# Fitting a minibinder to a TetR family regulator

How can a small helical protein cover nonpolar side chains while satisfying the charged and polar groups among them? This site on a TetR family transcriptional regulator from Xenorhabdus thuongxuanensis poses that problem across both helices and loops. All structures and binding effects described here are computed, and none has been measured.

Target sequence: MKQAKTAKVAIELLMYDSAKRLAQPDKPSGCMLITATMNGSKQIEEVYHNVQEKRQNYQAILLKRMQQGIDDGDIAPDAPIHAMVDFYITVINGLTIQACDGANLDRLNQVIFNAIQAWPIFNGSIAH

Starting binder, 67 residues in three helices: SSYLFKALAYIYAMGPDEDTIEIAEQLLDALYANADKFGEEEYKAFEKMAKQYIKRSEKNIKEEENQ

Predicted structure:
Amino acid sequence: MKQAKTAKVAIELLMYDSAKRLAQPDKPSGCMLITATMNGSKQIEEVYHNVQEKRQNYQAILLKRMQQGIDDGDIAPDAPIHAMVDFYITVINGLTIQACDGANLDRLNQVIFNAIQAWPIFNGSIAH
Amino acid sequence: SSYLFKALAYIYAMGPDEDTIEIAEQLLDALYANADKFGEEEYKAFEKMAKQYIKRSEKNIKEEENQ
Repeated sequence: MKQAKTAKVAIELLMYDSAKRLAQPDKPSGCMLITATMNGSKQIEEVYHNVQEKRQNYQAILLKRMQQGIDDGDIAPDAPIHAMVDFYITVINGLTIQACDGANLDRLNQVIFNAIQAWPIFNGSIAH
Repeated sequence: SSYLFKALAYIYAMGPDEDTIEIAEQLLDALYANADKFGEEEYKAFEKMAKQYIKRSEKNIKEEENQ
């Protein structure tokens, strides 16, 4: 996780950096015919578990950064940080799928821009 | 089937770091162990992308260590 002044900036950088990596010329992309022939492979099951563990750790790191934002005062103490993490992780997962479907960096960045506009909704529960 | 490409896309989004390099190496192992289940073009494309990911990721980590 890159050090940032606020949790909002941290998630912005995370999402834009993810989109840049997903848009690299050698990214996993293209039309893939889906087959079930590899179901039950020991190697595939091992990779699946390791990828899932990495994704869970990734979510935990983001949740920890959101908690730090509460501790630092840039996130409201009653902000729904678990829902915030779920939302932005969902966005990143969607960026991953769209990149595999051929979306270019400009399209991914537009999704991120719109997702960032949701931040005040989460934090607006404090702006009374 | 297509899970290997999806997994590779996930580590592109989450990395690079030592964990994502290890996952990429495991993806190559899965490819080699199941080579007969891939079309020739899919096999070559996946192998190339995974190897390039490892090489680029190792370079990026080394550059970050030198900051």

Each trial alters the best design so far and is compared with it. Residues belong to the binder unless identified as the target's.

## Trial 1: F38L+E42P

Loop residue Phe38 rests against target Met38, while Glu42 in helix 3 grazes target Leu33. The variant scores about level and is set aside. Leucine keeps the methionine contact, suggesting that the ring is dispensable, and Pro42 makes no lasting contact.

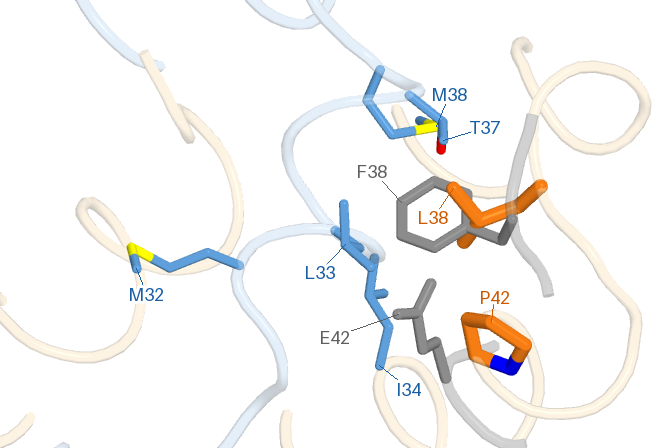
F38L+E42P near target Leu33 and Met38, with old side chains gray, new ones orange and target residues blue. Throughout, dashed lines are the polar contacts of just the one model drawn; a bond that most other predictions lack is treated as absent in the text.

## Trial 2: F38A+R56Q

Phe38 meets target Met38, and Arg56 in helix 3 forms a hydrogen bond with target Gln24 and a salt bridge with target Asp26. Predicted binding is essentially unchanged. Ala38 only brushes target Ala36 and Gln56 disengages, so the original contacts may contribute little.

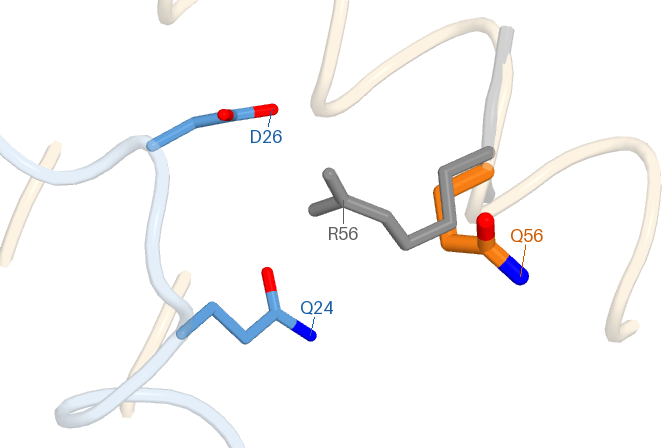
R56Q beside target Gln24 and Asp26.

## Trial 3: F5Y

Phe5 in helix 1 lightly touches target Pro28. Adding a hydroxyl leaves predicted binding about the same. Tyr5 reaches target Met32 and Ile34, but Ala9 and Ala13 lose packing, perhaps cancelling the gain.

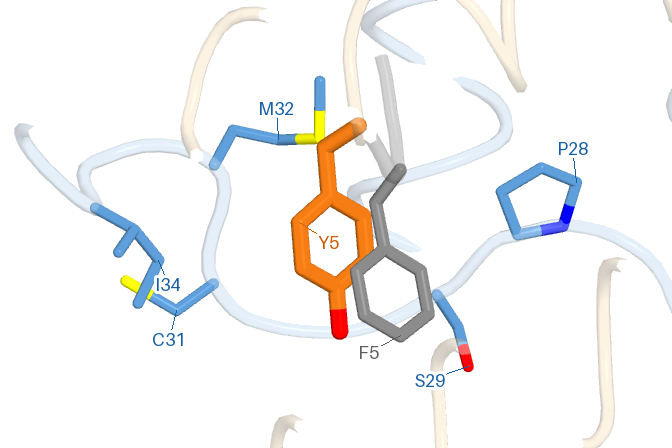
F5Y with target Pro28, Met32 and Ile34.

## Trial 4: S1G+K37E

Ser1 skims the target loop around Ile34, and Lys37 in helix 2 leans on target Met38. The pair is predicted to be neutral. Gly1 remains peripheral and Glu37 meets target Ala36, suggesting that positive charge is unnecessary here.

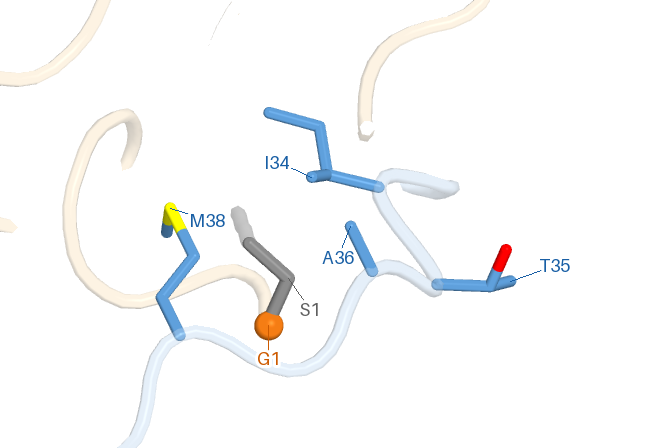
S1G near target Ile34, Thr35, Ala36 and Met38.

## Trial 5: A30N

Ala30 in helix 2 sits against target Gln43 and Ile44. Asparagine is predicted to destabilize the complex. The variant cannot be placed reliably, possibly because a larger, polar group fits poorly where a methyl group sat.

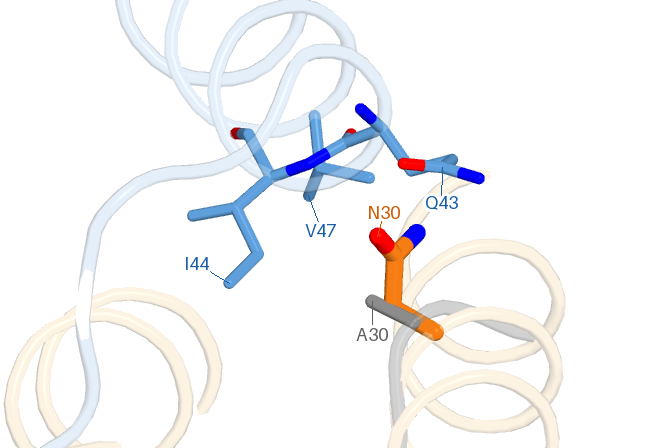
A30N with target Gln43, Ile44 and Val47.

## Trial 6: S1M+D17S

Ser1 grazes the target loop around Ile34, while Asp17, in the loop after helix 1, pairs with target Lys54. The variant is a poorer predicted binder, and its placement is uncertain. Losing the salt bridge is a plausible cause, though Met1 could also contribute.

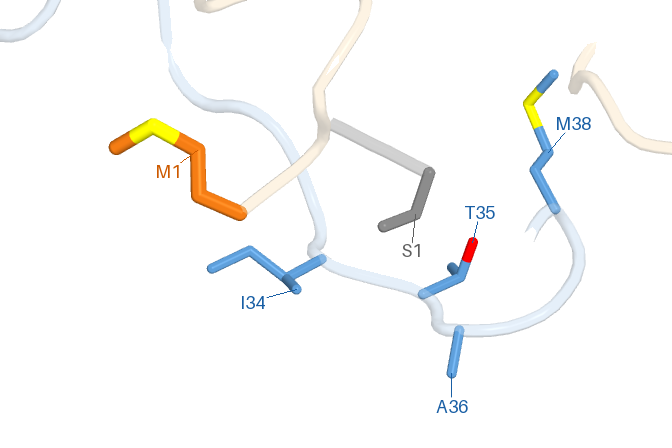
S1M, laid onto the earlier design's pose, near target Ile34 and Met38.

## Trial 7: Y3I

Tyr3 in helix 1 lies against target Tyr48. Isoleucine scores about the same. It touches target Met38, Ile44 and Tyr48, so a branched hydrocarbon seems an adequate substitute for the ring.

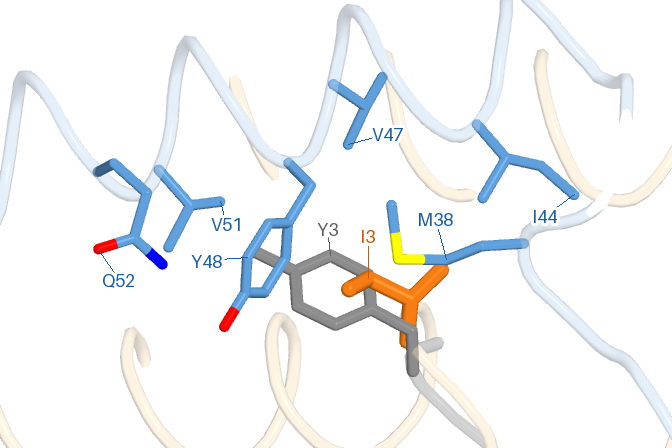
Y3I among target Met38, Ile44 and Tyr48.

## Trial 8: F5M+L27E

Phe5 brushes target Pro28, and Leu27 in helix 2 covers target Val47. The changes are predicted to diminish binding, and no dependable arrangement emerges. A carboxylate would likely be costly to bury against valine, although its effect is not isolated.

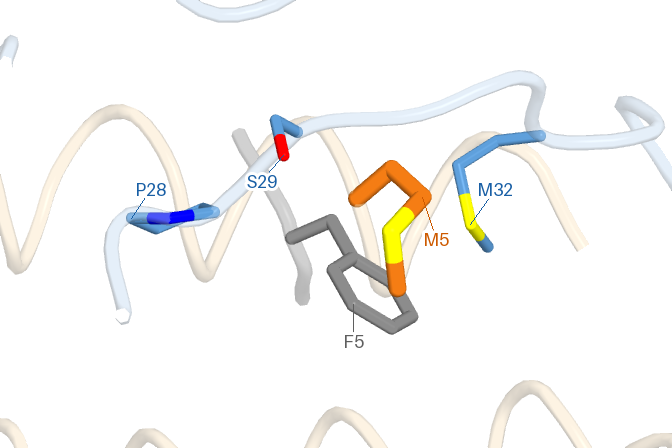
F5M, superimposed on the earlier design's pose, near target Pro28 and Met32.

## Trial 9: A9M

Ala9 in helix 1 touches target Pro28. Methionine is predicted to stabilize the complex greatly, and A9M is carried forward.

Met9 reaches target Leu22, Pro25, Lys27 and Cys100. Its long, flexible, nonpolar side chain probably fills space that alanine leaves empty. Its neighbours also adjust: Lys6 meets target Ile97, Leu8 leaves target Pro28, and Tyr12 trades contacts with target Asp26 and Lys27 for packing against target Arg21 and Pro25.

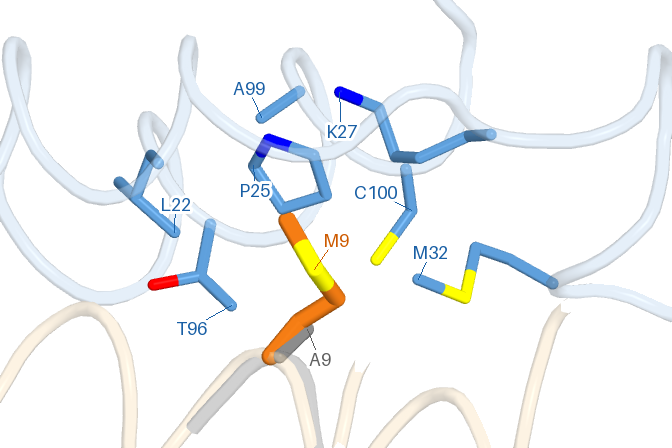
A9M among target Leu22, Pro25, Lys27 and Cys100.

## Trial 10: A13L+G15M

Near the end of helix 1, Ala13 touches target Leu22 and makes backbone hydrogen bonds to target Ser18 and Arg21. The Gly15 backbone also bonds to that arginine. The variant scores far below the best design so far.

Leu13 still touches target Leu22 and Met15 meets target Lys54, but those hydrogen bonds disappear. The binder shifts, and Met9 loses much of its packing. This turn probably cannot accommodate so much bulk, though either change could be responsible.

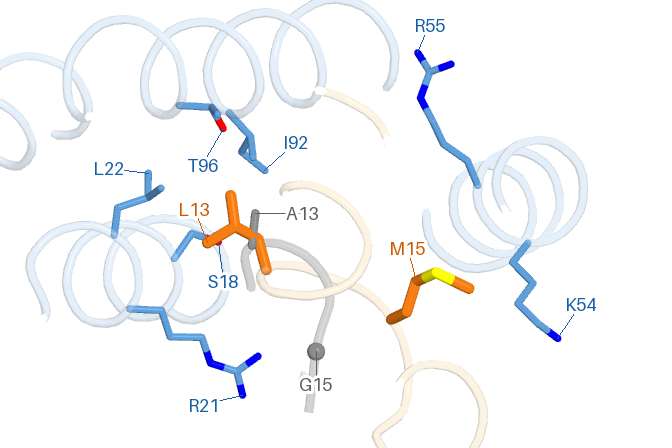
A13L+G15M with target Ser18, Arg21, Leu22 and Lys54.

## Trial 11: Y3M

Tyr3 still rests on target Tyr48. Methionine makes no appreciable difference to predicted binding and is not kept. It preserves the contact, again suggesting that nonpolar bulk suffices.

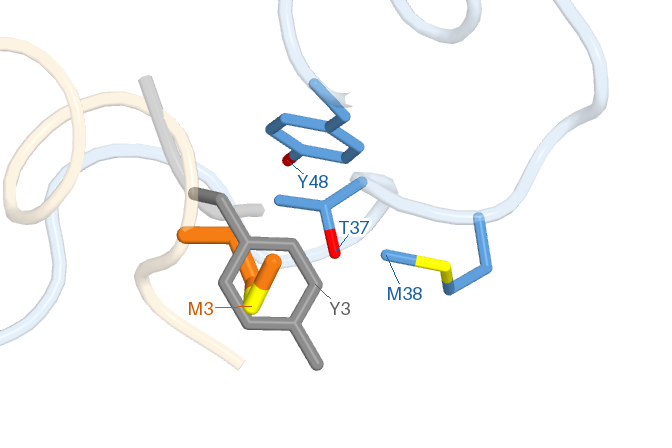
Y3M near target Thr37, Met38 and Tyr48.

## Trial 12: Y3M+K55E

Tyr3 contacts target Tyr48, whereas Lys55 in helix 3 has no persistent target partner. The pair scores level with the best design so far. Met3 keeps its contact and Glu55 stays off the target, which probably explains why reversing the charge matters little.

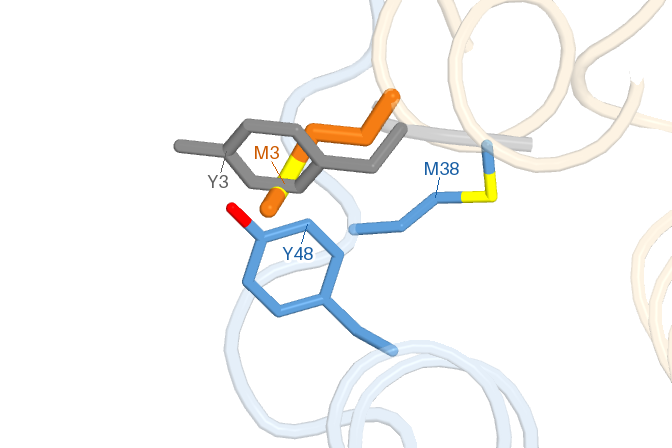
Y3M beside target Met38 and Tyr48.

## Trial 13: K37M+M49Q

Lys37 now has no lasting target contact, while Met49 in helix 3 lies against target Pro25 and Lys27. The variant is a poorer predicted binder.

Met37 stays unengaged. Gln49 hydrogen-bonds to the backbone of target Asp26 and touches target Lys27 and Pro28, but Met9 loses target Leu22 and Pro25. The new bond may not repay the disturbed packing.

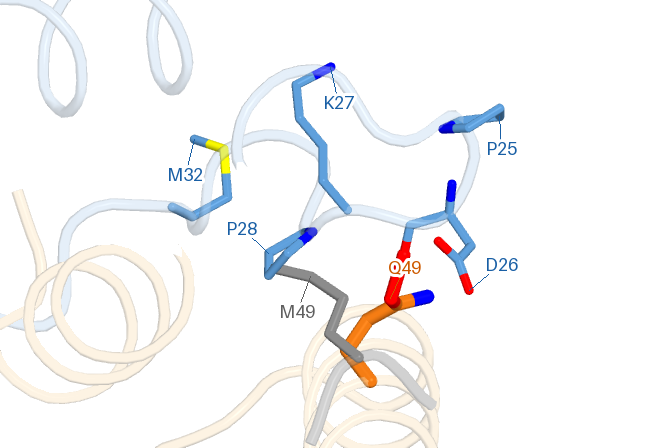
M49Q with target Pro25, Asp26, Lys27 and Pro28.

## Trial 14: S2P+L27P

Ser2 at the start of helix 1 touches target Ile34, and Leu27 covers target Val47. The prolines are predicted to destabilize the complex severely, and the binder has no reliable placement. Proline lacks a backbone amide hydrogen, so it likely disrupts helix 2, although Pro2 may share responsibility.

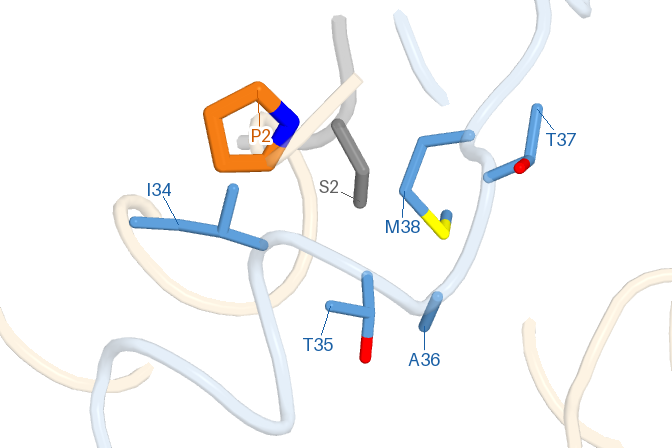
S2P near target Ile34, Thr35 and Met38.

## Trial 15: I23Q+L27F

Ile23 in helix 2 nestles against target Asn50, Val51 and Lys54, a turn away from Leu27 on target Val47. This variant is a far poorer predicted binder, with no trustworthy bound structure. Glutamine's polarity, phenylalanine's bulk or both may spoil the fit over the valines.

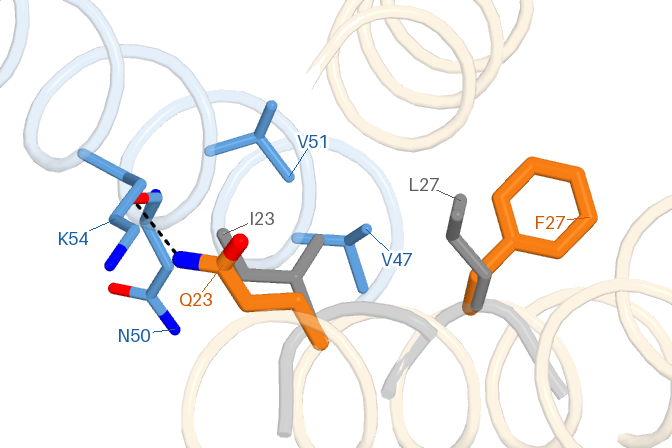
I23Q+L27F with target Val47, Asn50, Val51 and Lys54.

## Trial 16: Y3G+I23Y

Tyr3 meets target Tyr48, and Ile23 meets target Asn50, Val51 and Lys54. The pair is predicted to diminish binding. Tyr23 retains those partners, but Gly3 makes only glancing contact. Lost packing and glycine's weak helix preference could explain the result, as could crowding by Tyr23.

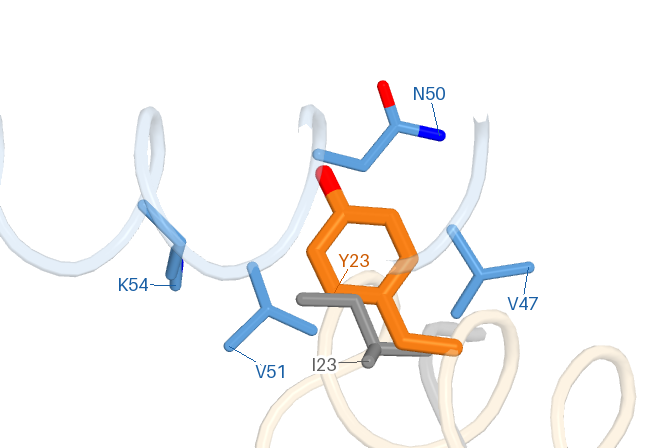
I23Y beside target Asn50, Val51 and Lys54.

## Trial 17: A7L+K37L

Ala7 in helix 1 scarcely reaches target Val51, and Lys37 has no regular target partner. The changes are predicted to boost binding, and both are carried forward.

Leu7 fits against target Val47, Tyr48 and Val51, while Leu37 only skims target Ile44 and the nearby loop. Fuller coverage of the nonpolar helix face is the likelier explanation, but neither change is tested alone.

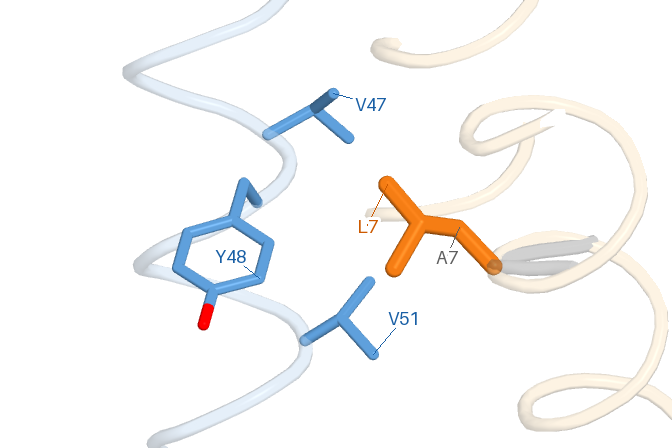
A7L with target Val47, Tyr48 and Val51.

## Trial 18: A45F+F46I

In helix 3, Ala45 touches target Pro28, while Phe46 makes no sustained target contact. The variant scores above the best design so far, and both changes are kept.

Phe45 spreads across target Asp26, Lys27, Pro28 and Met32, and Glu42 also meets that methionine, although helix 1 loses some contacts. The broad ring plausibly covers this loop better. Ile46 stays off the target but could affect the binder's internal packing.

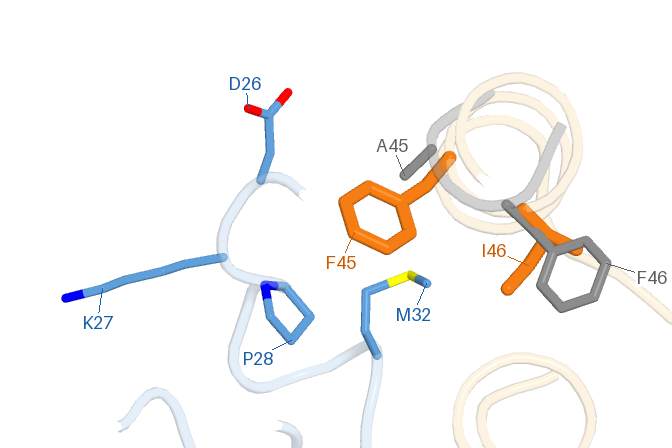
A45F+F46I near target Asp26, Lys27, Pro28 and Met32.

## The design with A7L+A9M+K37L+A45F+F46I

The design from trial 18 is the overall best and a far better predicted binder than the start, with a confidently modelled interface.

Final sequence: SSYLFKLLMYIYAMGPDEDTIEIAEQLLDALYANADLFGEEEYKFIEKMAKQYIKRSEKNIKEEENQ

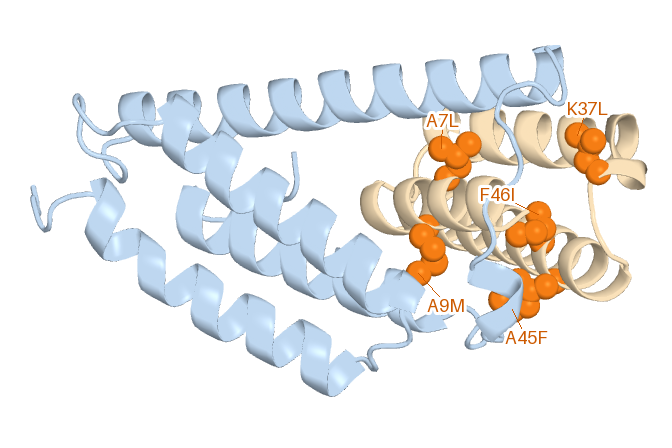
The final complex, with the target pale blue, the binder pale orange and side chains that differ from the start as orange spheres.

## What this target wants from a binder

The predictions favor larger nonpolar side chains where there is room. The clearest case is Met9, which finally lies against target Leu22, Ala99 and Cys100. Leu7 on target Tyr48 and Val51, and Phe45 over the target loop around Pro28, are also favored, each as part of a pair.

Around these, the predictions favor keeping aliphatic Ile23 and Leu27 over the target's valines, Met49 by target Pro25, and a sizeable hydrophobic residue at position 3. Small residues appear to suit position 30, as well as positions 13 and 15, whose backbones bond to target Arg21. Acidic Asp17 and Asp19 complement target Lys54.

The predictions argue against crowding the turn after helix 1, putting polar groups on helix 2's nonpolar contact face, or placing proline within that helix, though most of this evidence comes from paired changes.